The target is LptE, an LPS-assembly lipoprotein from the Blochmannia endosymbiont of Polyrhachis; in bacteria generally, LptE works with LptD to deliver lipopolysaccharide to the outer membrane surface. The chain considered here may be one domain of it.

Target sequence: MWLRNSVLIILIFTSGCAYDIITHDVVKKNNHPFINLYSYNSYNFLTKITKEKLHMNNISYIDCNTYKYQCNRSAYISLYIIHTLEKCITKSLFSDGQPAEYQMILTTTIKIVTPTNKYYPSNIVVSKSFFNDPVKILANSIKENTIRKKIYEEISEELTFKLLDVIKKYY

The site is mostly the exposed face of several strands, with Tyr40 and Arg73 contributing from loops. It mixes greasy side chains (Ile82, Leu85, Ile105, Pro121, Val125) with polar ones (His83, Thr107, Thr109, Asn123) and carries positive charge at Arg73, Lys87, Lys111 and Lys118. A binder therefore needs both nonpolar surface and well-placed polar or acidic groups.

The binder is a 63-residue minibinder built from three helices. Helices 1 and 3 face the target.

Starting binder sequence: REELYRFLLKSAKQIIEIHGGDERMFRRFERRLRRAFERGRSEDELFDVYANFLYRIERSQRR

This is the structural model for those sequences.
Amino acid sequence: MWLRNSVLIILIFTSGCAYDIITHDVVKKNNHPFINLYSYNSYNFLTKITKEKLHMNNISYIDCNTYKYQCNRSAYISLYIIHTLEKCITKSLFSDGQPAEYQMILTTTIKIVTPTNKYYPSNIVVSKSFFNDPVKILANSIKENTIRKKIYEEISEELTFKLLDVIKKYY
Amino acid sequence: REELYRFLLKSAKQIIEIHGGDERMFRRFERRLRRAFERGRSEDELFDVYANFLYRIERSQRR
């Protein structure tokens, strides 16, 4: 019975409450209610982290890829995540000619459209470098994925700032 | 509408510079965008031309 009681306590309280407290008052002052969200891939990491950042800012959204008929472009600001391009280049070499440093570059194209058909397009470009370890090949794959996730975090943060800026201008 | 057209042209040049692609891909995009703009297509339709360009760039990246 002890393990069951611990699970109930964990389920009730652990993951949502502290986050909600941090963002609640800011959103109420700005009256930021509701947006339409469109994404080229509803299941990728960029879209997932963007949804989390919207929630952190108390911005409600409709996933228009899933709930197409509930979306109203005439009533709410629309955020479109159009596409992301990725490129990785070699920045430097070791003395034996093997790659020493890579740079990963991601470019995400968005558009934000108001109910009055005012368009705010943007290209968000974020790059980060990481070092290649020719001895620890498995560690390099982990480093690459970690860097990609960090870049997506920064893209989503910039995207959110641009959206908040449009929300402020429209209201 | 003209602001978006110019933005998409500038953006496509930036995409080629950063992510690669050849001059044929840019010229094809430029022609299609110009035709759509001259025919009075909506801003959404102009963006659709650009989105197709982005997909072509992605497909041209080889592994």

Structures and outcomes alike are computed: each verdict below comes from a model's view of a predicted interface, and no experiment has tested any of them.

The first mutant carries F7W, on helix 1. In the starting design, the binder's Phe7 lies against the target's Pro121 and Ser122. The change is expected to help, so this mutant becomes the incumbent. Trp7 keeps both contacts and adds the target's Asn123. A likely reason is size: the larger aromatic ring covers more of this patch.

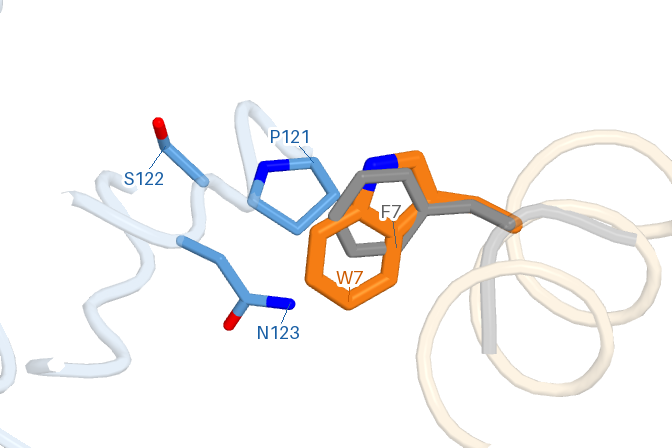
Close-up of F7W, with the old side chain in gray, the new one in orange and the target's Pro121, Ser122 and Asn123 in blue. Dashes in these pictures mark polar contacts in a single prediction; the text follows the consensus of the predictions, so the two can differ.

The next mutant makes the change R32E on helix 2. The binder's Arg32 has no lasting contact with the target. The calculation sees essentially no difference, and the incumbent stays. Glu32 makes no lasting contact either, so even a full reversal of charge seems to matter little this far from the interface.

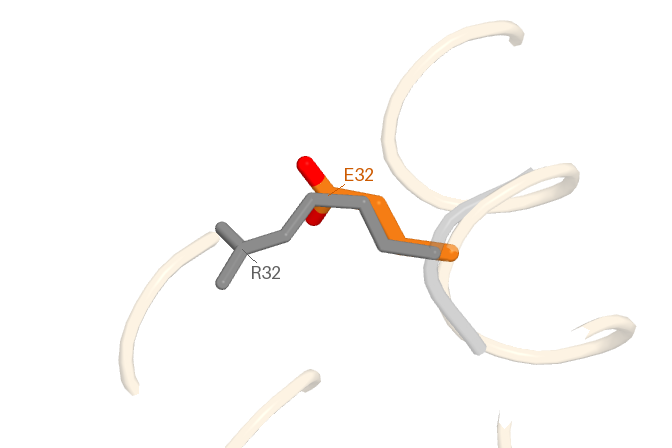
Close-up of R32E, where no target residue is close enough to be drawn.

F47Y comes next, on helix 3. The incumbent's Phe47 sits among the target's Ile82, Thr109, Lys111 and Pro121. The change is disfavored by the calculation, and the incumbent is kept. Tyr47 gains a hydrogen bond to the backbone of the target's Ile110 and touches Tyr119, but it loses Ile82 and Thr109, while the binder's Asp44 loses its backbone hydrogen bond to the target's Tyr119. Probably the added hydroxyl suits this largely nonpolar spot poorly, and the new bond does not make up for it.

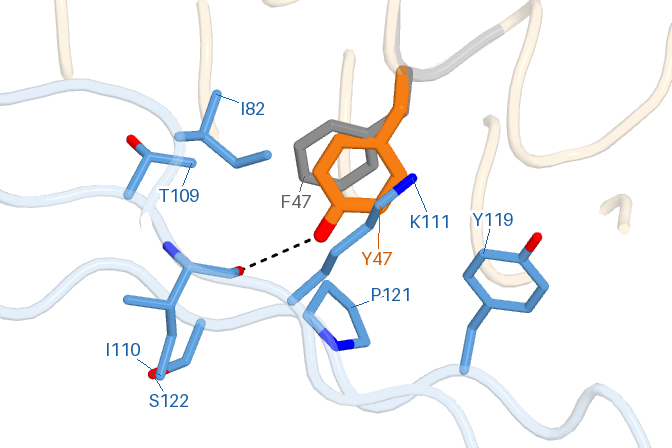
Close-up of F47Y near the target's Ile82, Thr109, Ile110, Lys111, Tyr119, Pro121 and Ser122.

One helical turn further on, another mutant makes the change Y50W. The binder's Tyr50 rests against the target's Thr109. Here the calculation predicts much weaker binding, and the incumbent remains. Trp50 still touches Thr109, but the surroundings change: the binder's Leu4 loses Pro121, Asp44 loses its backbone hydrogen bond to Tyr119, and Phe47 trades Thr109 for Tyr119. The bulkier ring may simply be too large here, pushing its neighbors out of place.

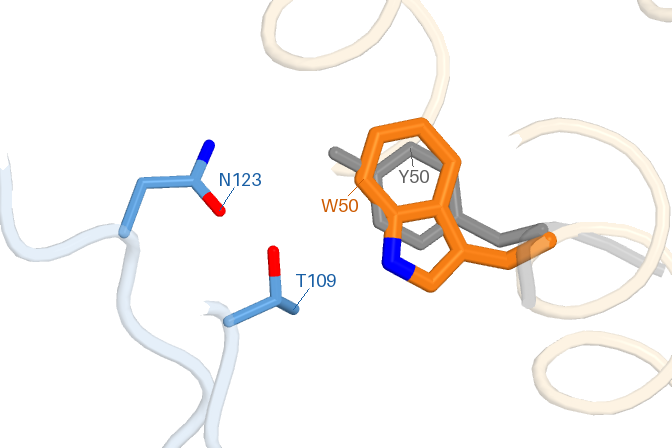
Close-up of Y50W beside the target's Thr109 and Asn123.

A triple mutant combines G20A, D44L and F47Y. Gly20, in a loop, only grazes the target's Lys87. Asp44 forms salt bridges with the target's Arg73 and Lys111 and hydrogen bonds to Tyr119 through both its side chain and its backbone. Phe47 fills the pocket described above. Together the changes are expected to hurt badly, and the incumbent stands. The model gives no trustworthy placement for the mutant, so its new contacts cannot be read. Leucine has no charge to pair with Arg73 and Lys111, which may be part of the problem, but the three effects cannot be separated.

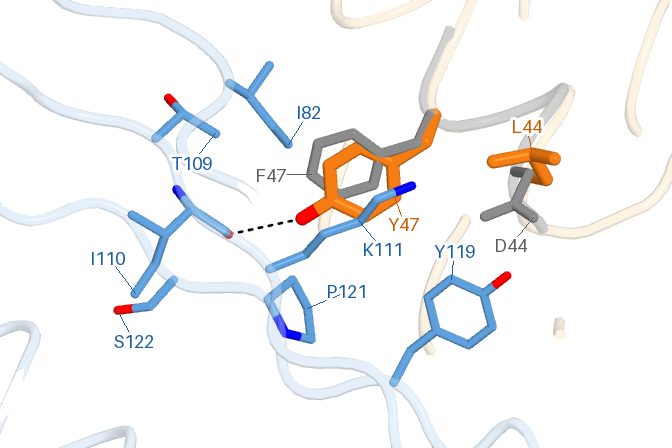
Close-up of F47Y and D44L near the target's Ile82, Thr109, Ile110, Lys111, Tyr119, Pro121 and Ser122.

Another triple mutant carries S11G, Q14E and S60W. On helix 1, the binder's Ser11 hydrogen-bonds to the target's Asn123, which Gln14 only brushes; on helix 3, Ser60 has no lasting contact. The combination is favored by the calculation and becomes the new incumbent. Gly11 now merely grazes Asn123, while Glu14 hydrogen-bonds to it. Trp60 makes no lasting contact, yet the neighboring Gln61 gains a hydrogen bond to the backbone of the target's Glu86. The link to Asn123 appears to pass from position 11 to position 14, but nothing here shows which change deserves the credit.

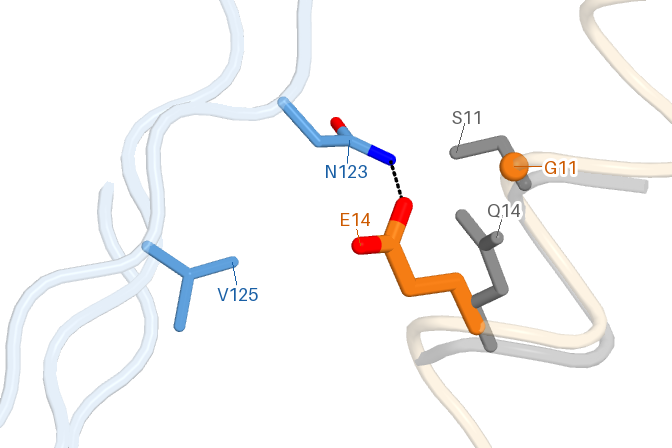
Close-up of Q14E and S11G near the target's Asn123 and Val125.

Position 47 is tested again, this time with F47R. Phe47 still lies against the target's Ile82, Thr109, Lys111 and Pro121. The change is predicted to weaken binding severely, so the incumbent is unchanged. Arg47 reaches the target's Tyr80 and Ile82 but gives up the other contacts and sits close to Lys111. Asp44 also loses its salt bridge with Lys111 and its backbone hydrogen bond to Tyr119. Repulsion between two positive charges is a plausible cause.

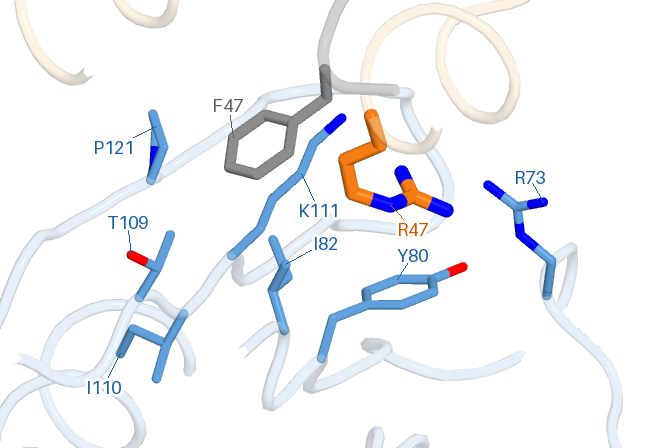
Close-up of F47R near the target's Arg73, Tyr80, Ile82, Thr109, Ile110, Lys111 and Pro121.

The next mutant joins I18V, Y50Q and E58Q. In the incumbent, Ile18 rests against the target's Val125 and its backbone hydrogen-bonds to Lys87. Tyr50 touches Thr109 and hydrogen-bonds to Asn123. Glu58 hydrogen-bonds to His83 and lies against His83 and Leu85. As a group, the changes are expected to hurt, and the incumbent is retained. Val18 and Gln50 keep only glancing contacts, Gln58 keeps just the hydrogen bond to His83, and Glu14 loses its bond to Asn123. The loss of the aromatic ring at position 50 may contribute, but the blame cannot be divided.

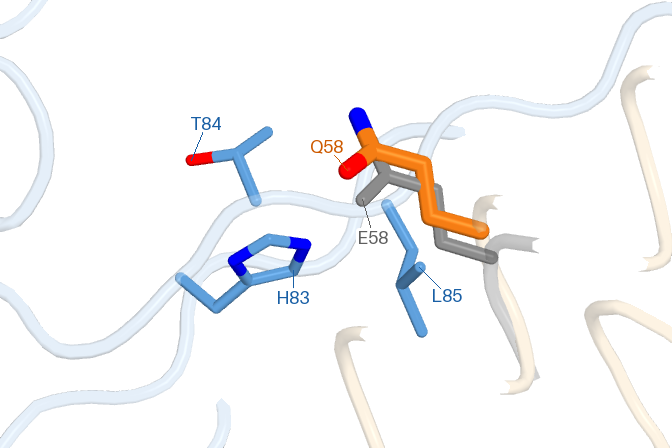
Close-up of E58Q near the target's His83, Thr84 and Leu85.

H19M follows, on helix 1. The binder's His19 lies against the target's Leu85, Glu86 and Thr107 and hydrogen-bonds to Thr107. The calculation rates the mutant about level with the incumbent, which stays. Met19 loses the hydrogen bond but spreads over Leu85, Glu86, Lys87, Ile105 and Thr107. Meanwhile, Ile18 loses its backbone bond to Lys87, and Gln61 its bond to Glu86. Broader nonpolar contact may offset the lost polar ones.

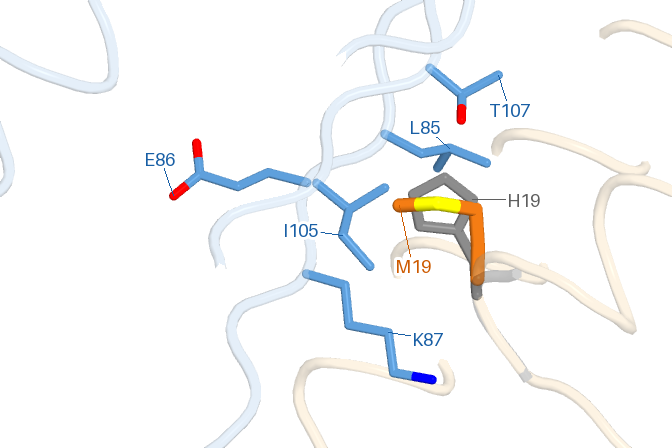
Close-up of H19M near the target's Leu85, Glu86, Lys87, Ile105 and Thr107.

The same change returns alongside two others: H19M, Y55R and E58D. His19 and Glu58 have the contacts already given, and Tyr55 rests against the target's His83. Again there is no real predicted difference, and the incumbent holds. Met19 covers Leu85, Glu86, Lys87 and Thr107; Arg55 only skims His83; Asp58 keeps all of Glu58's contacts, as might be expected of a residue with the same charge. The hydrogen bonds from Glu14, Gln61 and the backbone of Ile18 disappear, apparently at little net cost.

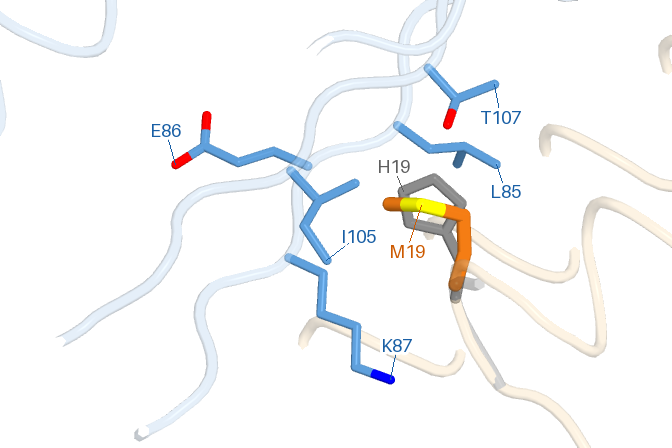
Close-up of H19M, from the mutant that also carries Y55R and E58D, near the target's Leu85, Glu86, Lys87, Ile105 and Thr107.

V49I alters helix 3 at a residue with no lasting target contact. The predicted effect is negligible, and the incumbent stays. Ile49 makes no lasting contact either, and one extra methylene group away from the target gives little reason to expect more.

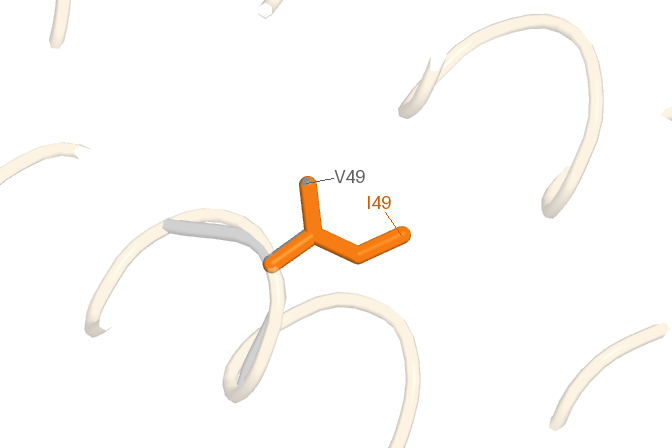
Close-up of V49I, where no target residue is close enough to be drawn.

Three changes arrive together in E14D, F47Y and Y50F. In the incumbent, Glu14 and Tyr50 both hydrogen-bond to the target's Asn123, Tyr50 also touches Thr109, and Phe47 fills its usual pocket. The mutant is strongly disfavored by the calculation, leaving the incumbent in place. Asp14 has no lasting contact, and Phe50 keeps only Thr109. Tyr47 hydrogen-bonds to the backbone of Ile110 but loses Thr109. Phenylalanine has no hydroxyl to replace the lost bond to Asn123, which may matter, though the shares of the three changes remain unknown.

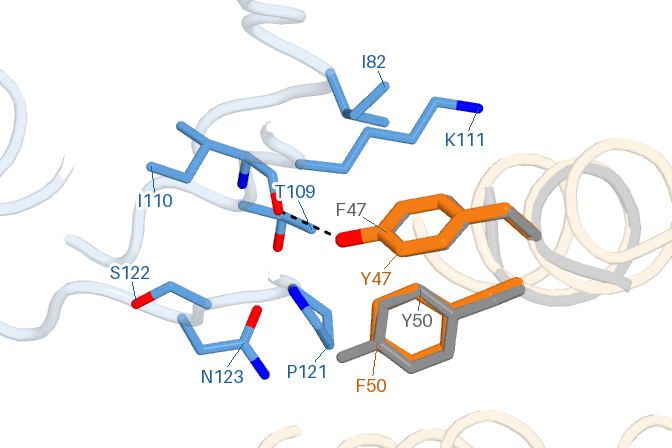
Close-up of F47Y and Y50F near the target's Ile82, Thr109, Ile110, Lys111, Pro121, Ser122 and Asn123.

I18V is now made alone. Ile18 touches the target's Val125, and its backbone hydrogen-bonds to Lys87. Predicted binding is practically unchanged, and the incumbent stays. Val18 keeps the backbone bond but loses the contact with Val125. The two side chains are both nonpolar and close in size, which probably explains the tolerance.

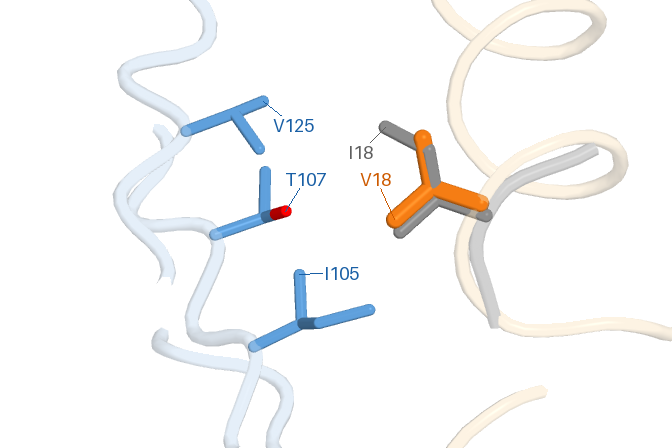
Close-up of I18V near the target's Ile105, Thr107 and Val125.

Y55R is likewise tested alone. Tyr55 lies against the target's His83. The calculation finds the two versions roughly equal, so the incumbent is kept. Arg55 only grazes His83, which suggests that the tyrosine's contact there contributes little.

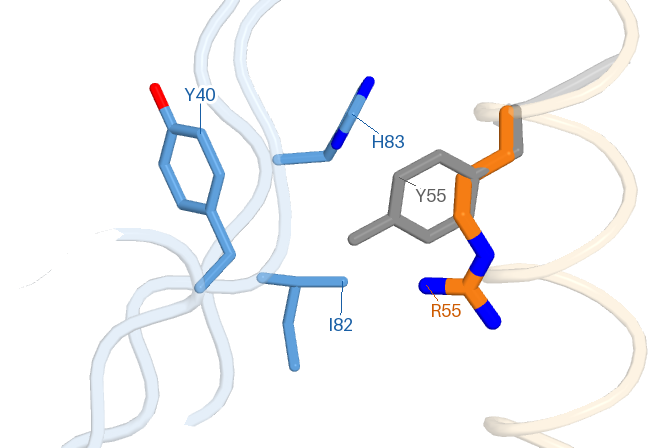
Close-up of Y55R near the target's Tyr40, Ile82 and His83.

The next mutant combines L4F, D44Q and A51P. Leu4 rests against the target's Pro121, Asp44 makes its salt bridges and hydrogen bonds, and Ala51 just reaches Ile82. The set is expected to hurt badly, and the incumbent remains. Phe4 gains Tyr119, and Pro51 lies more fully against Ile82, but Gln44 keeps only its contact and hydrogen bond with Tyr119, and Phe47 loses Thr109. Neutral glutamine cannot form the salt bridges to Arg73 and Lys111, a likely but unisolated part of the loss.

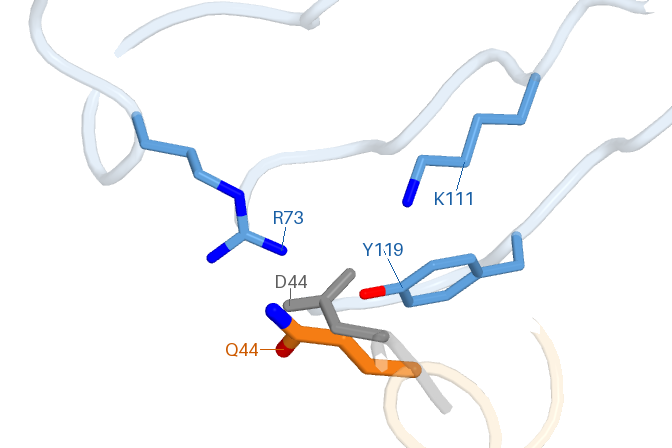
Close-up of D44Q near the target's Arg73, Lys111 and Tyr119.

I18L, L54A and E58Y form another triple mutant. Ile18 and Glu58 have the contacts already described, and Leu54 lies against the target's His83 and Thr109. Binding is predicted to weaken greatly, and the incumbent stays. Leu18 keeps Val125 without the backbone bond to Lys87, Ala54 keeps only His83, and Tyr58 keeps only Leu85. Alanine's smaller side chain offers less nonpolar surface, one possible factor among three.

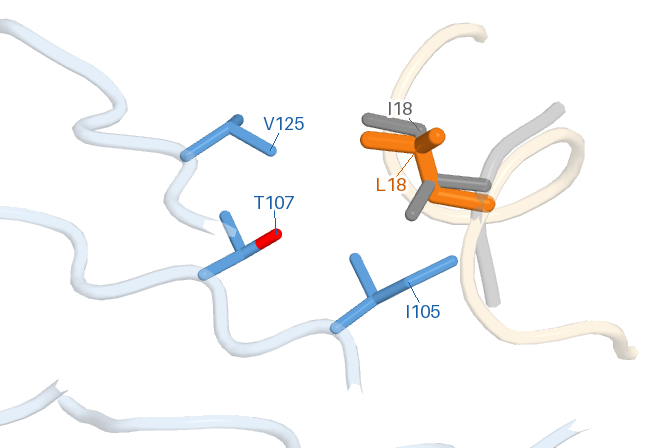
Close-up of I18L near the target's Ile105, Thr107 and Val125.

F47Y is also tried alone on the present incumbent. Phe47 touches the target's Ile82, Thr109, Lys111 and Pro121. The change is predicted to weaken binding, and the incumbent stands. Tyr47 keeps all but Thr109 and hydrogen-bonds to the backbone of Ile110. As before, the extra polar group does not seem to pay for itself.

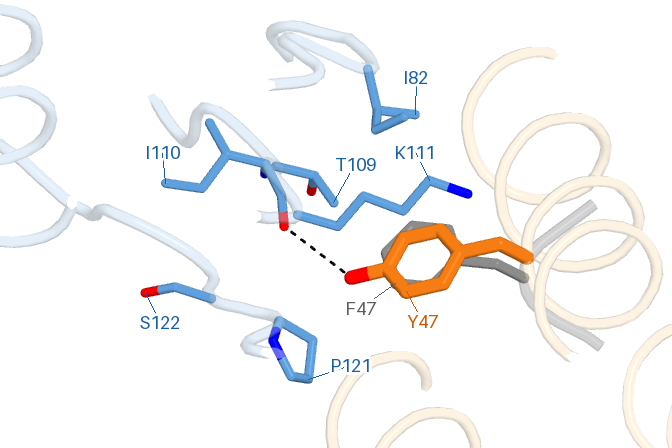
Close-up of F47Y near the target's Ile82, Thr109, Ile110, Lys111, Pro121, Ser122 and Asn123.

The best design overall is therefore the one carrying F7W, S11G, Q14E and S60W.

Best binder sequence: REELYRWLLKGAKEIIEIHGGDERMFRRFERRLRRAFERGRSEDELFDVYANFLYRIERWQRR

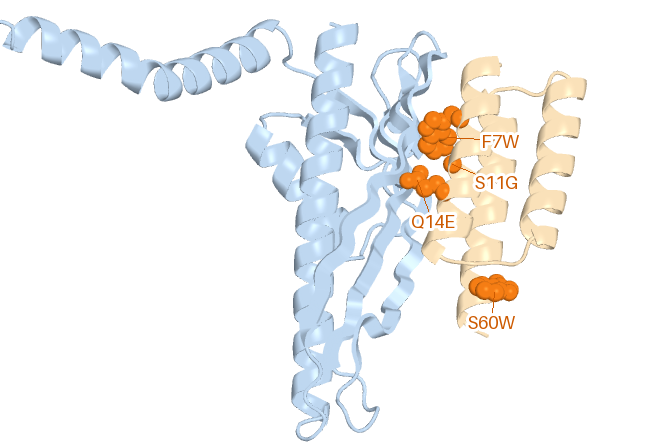
The whole complex, with the target in pale blue, the binder in pale orange and the side chains that differ from the start as orange spheres.

The predictions favor a binder that meets this target with two helices. On helix 1, position 7 favors a large aromatic: tryptophan, tested alone, beats phenylalanine beside Pro121 and Ser122. Position 18 accepts isoleucine or valine, and position 19 histidine or methionine. Glutamate at 14 can reach Asn123, but its benefit was seen only alongside other changes, and one mutant loses that bond without a clear penalty.

On helix 3, position 47 favors phenylalanine. Tyrosine is worse there on two backgrounds, and arginine, close to Lys111, is far worse. Position 50 favors tyrosine; tryptophan alone is strongly disfavored, while phenylalanine and glutamine appear only in losing combinations. Aspartate at 44 suits the positive charge of Arg73 and Lys111, and both mutants that remove its charge fare badly, though always with other changes present. An acidic residue at 58 looks sensible near His83, with the same caution. Position 55 is forgiving, as are 32 and 49, which lie away from the target.

What to avoid, then, is added polarity or positive charge at 47, excess bulk at 50 and, more tentatively, loss of the acid at 44. A new hydrogen bond is not enough by itself: at position 47, the calculation prefers a good nonpolar fit.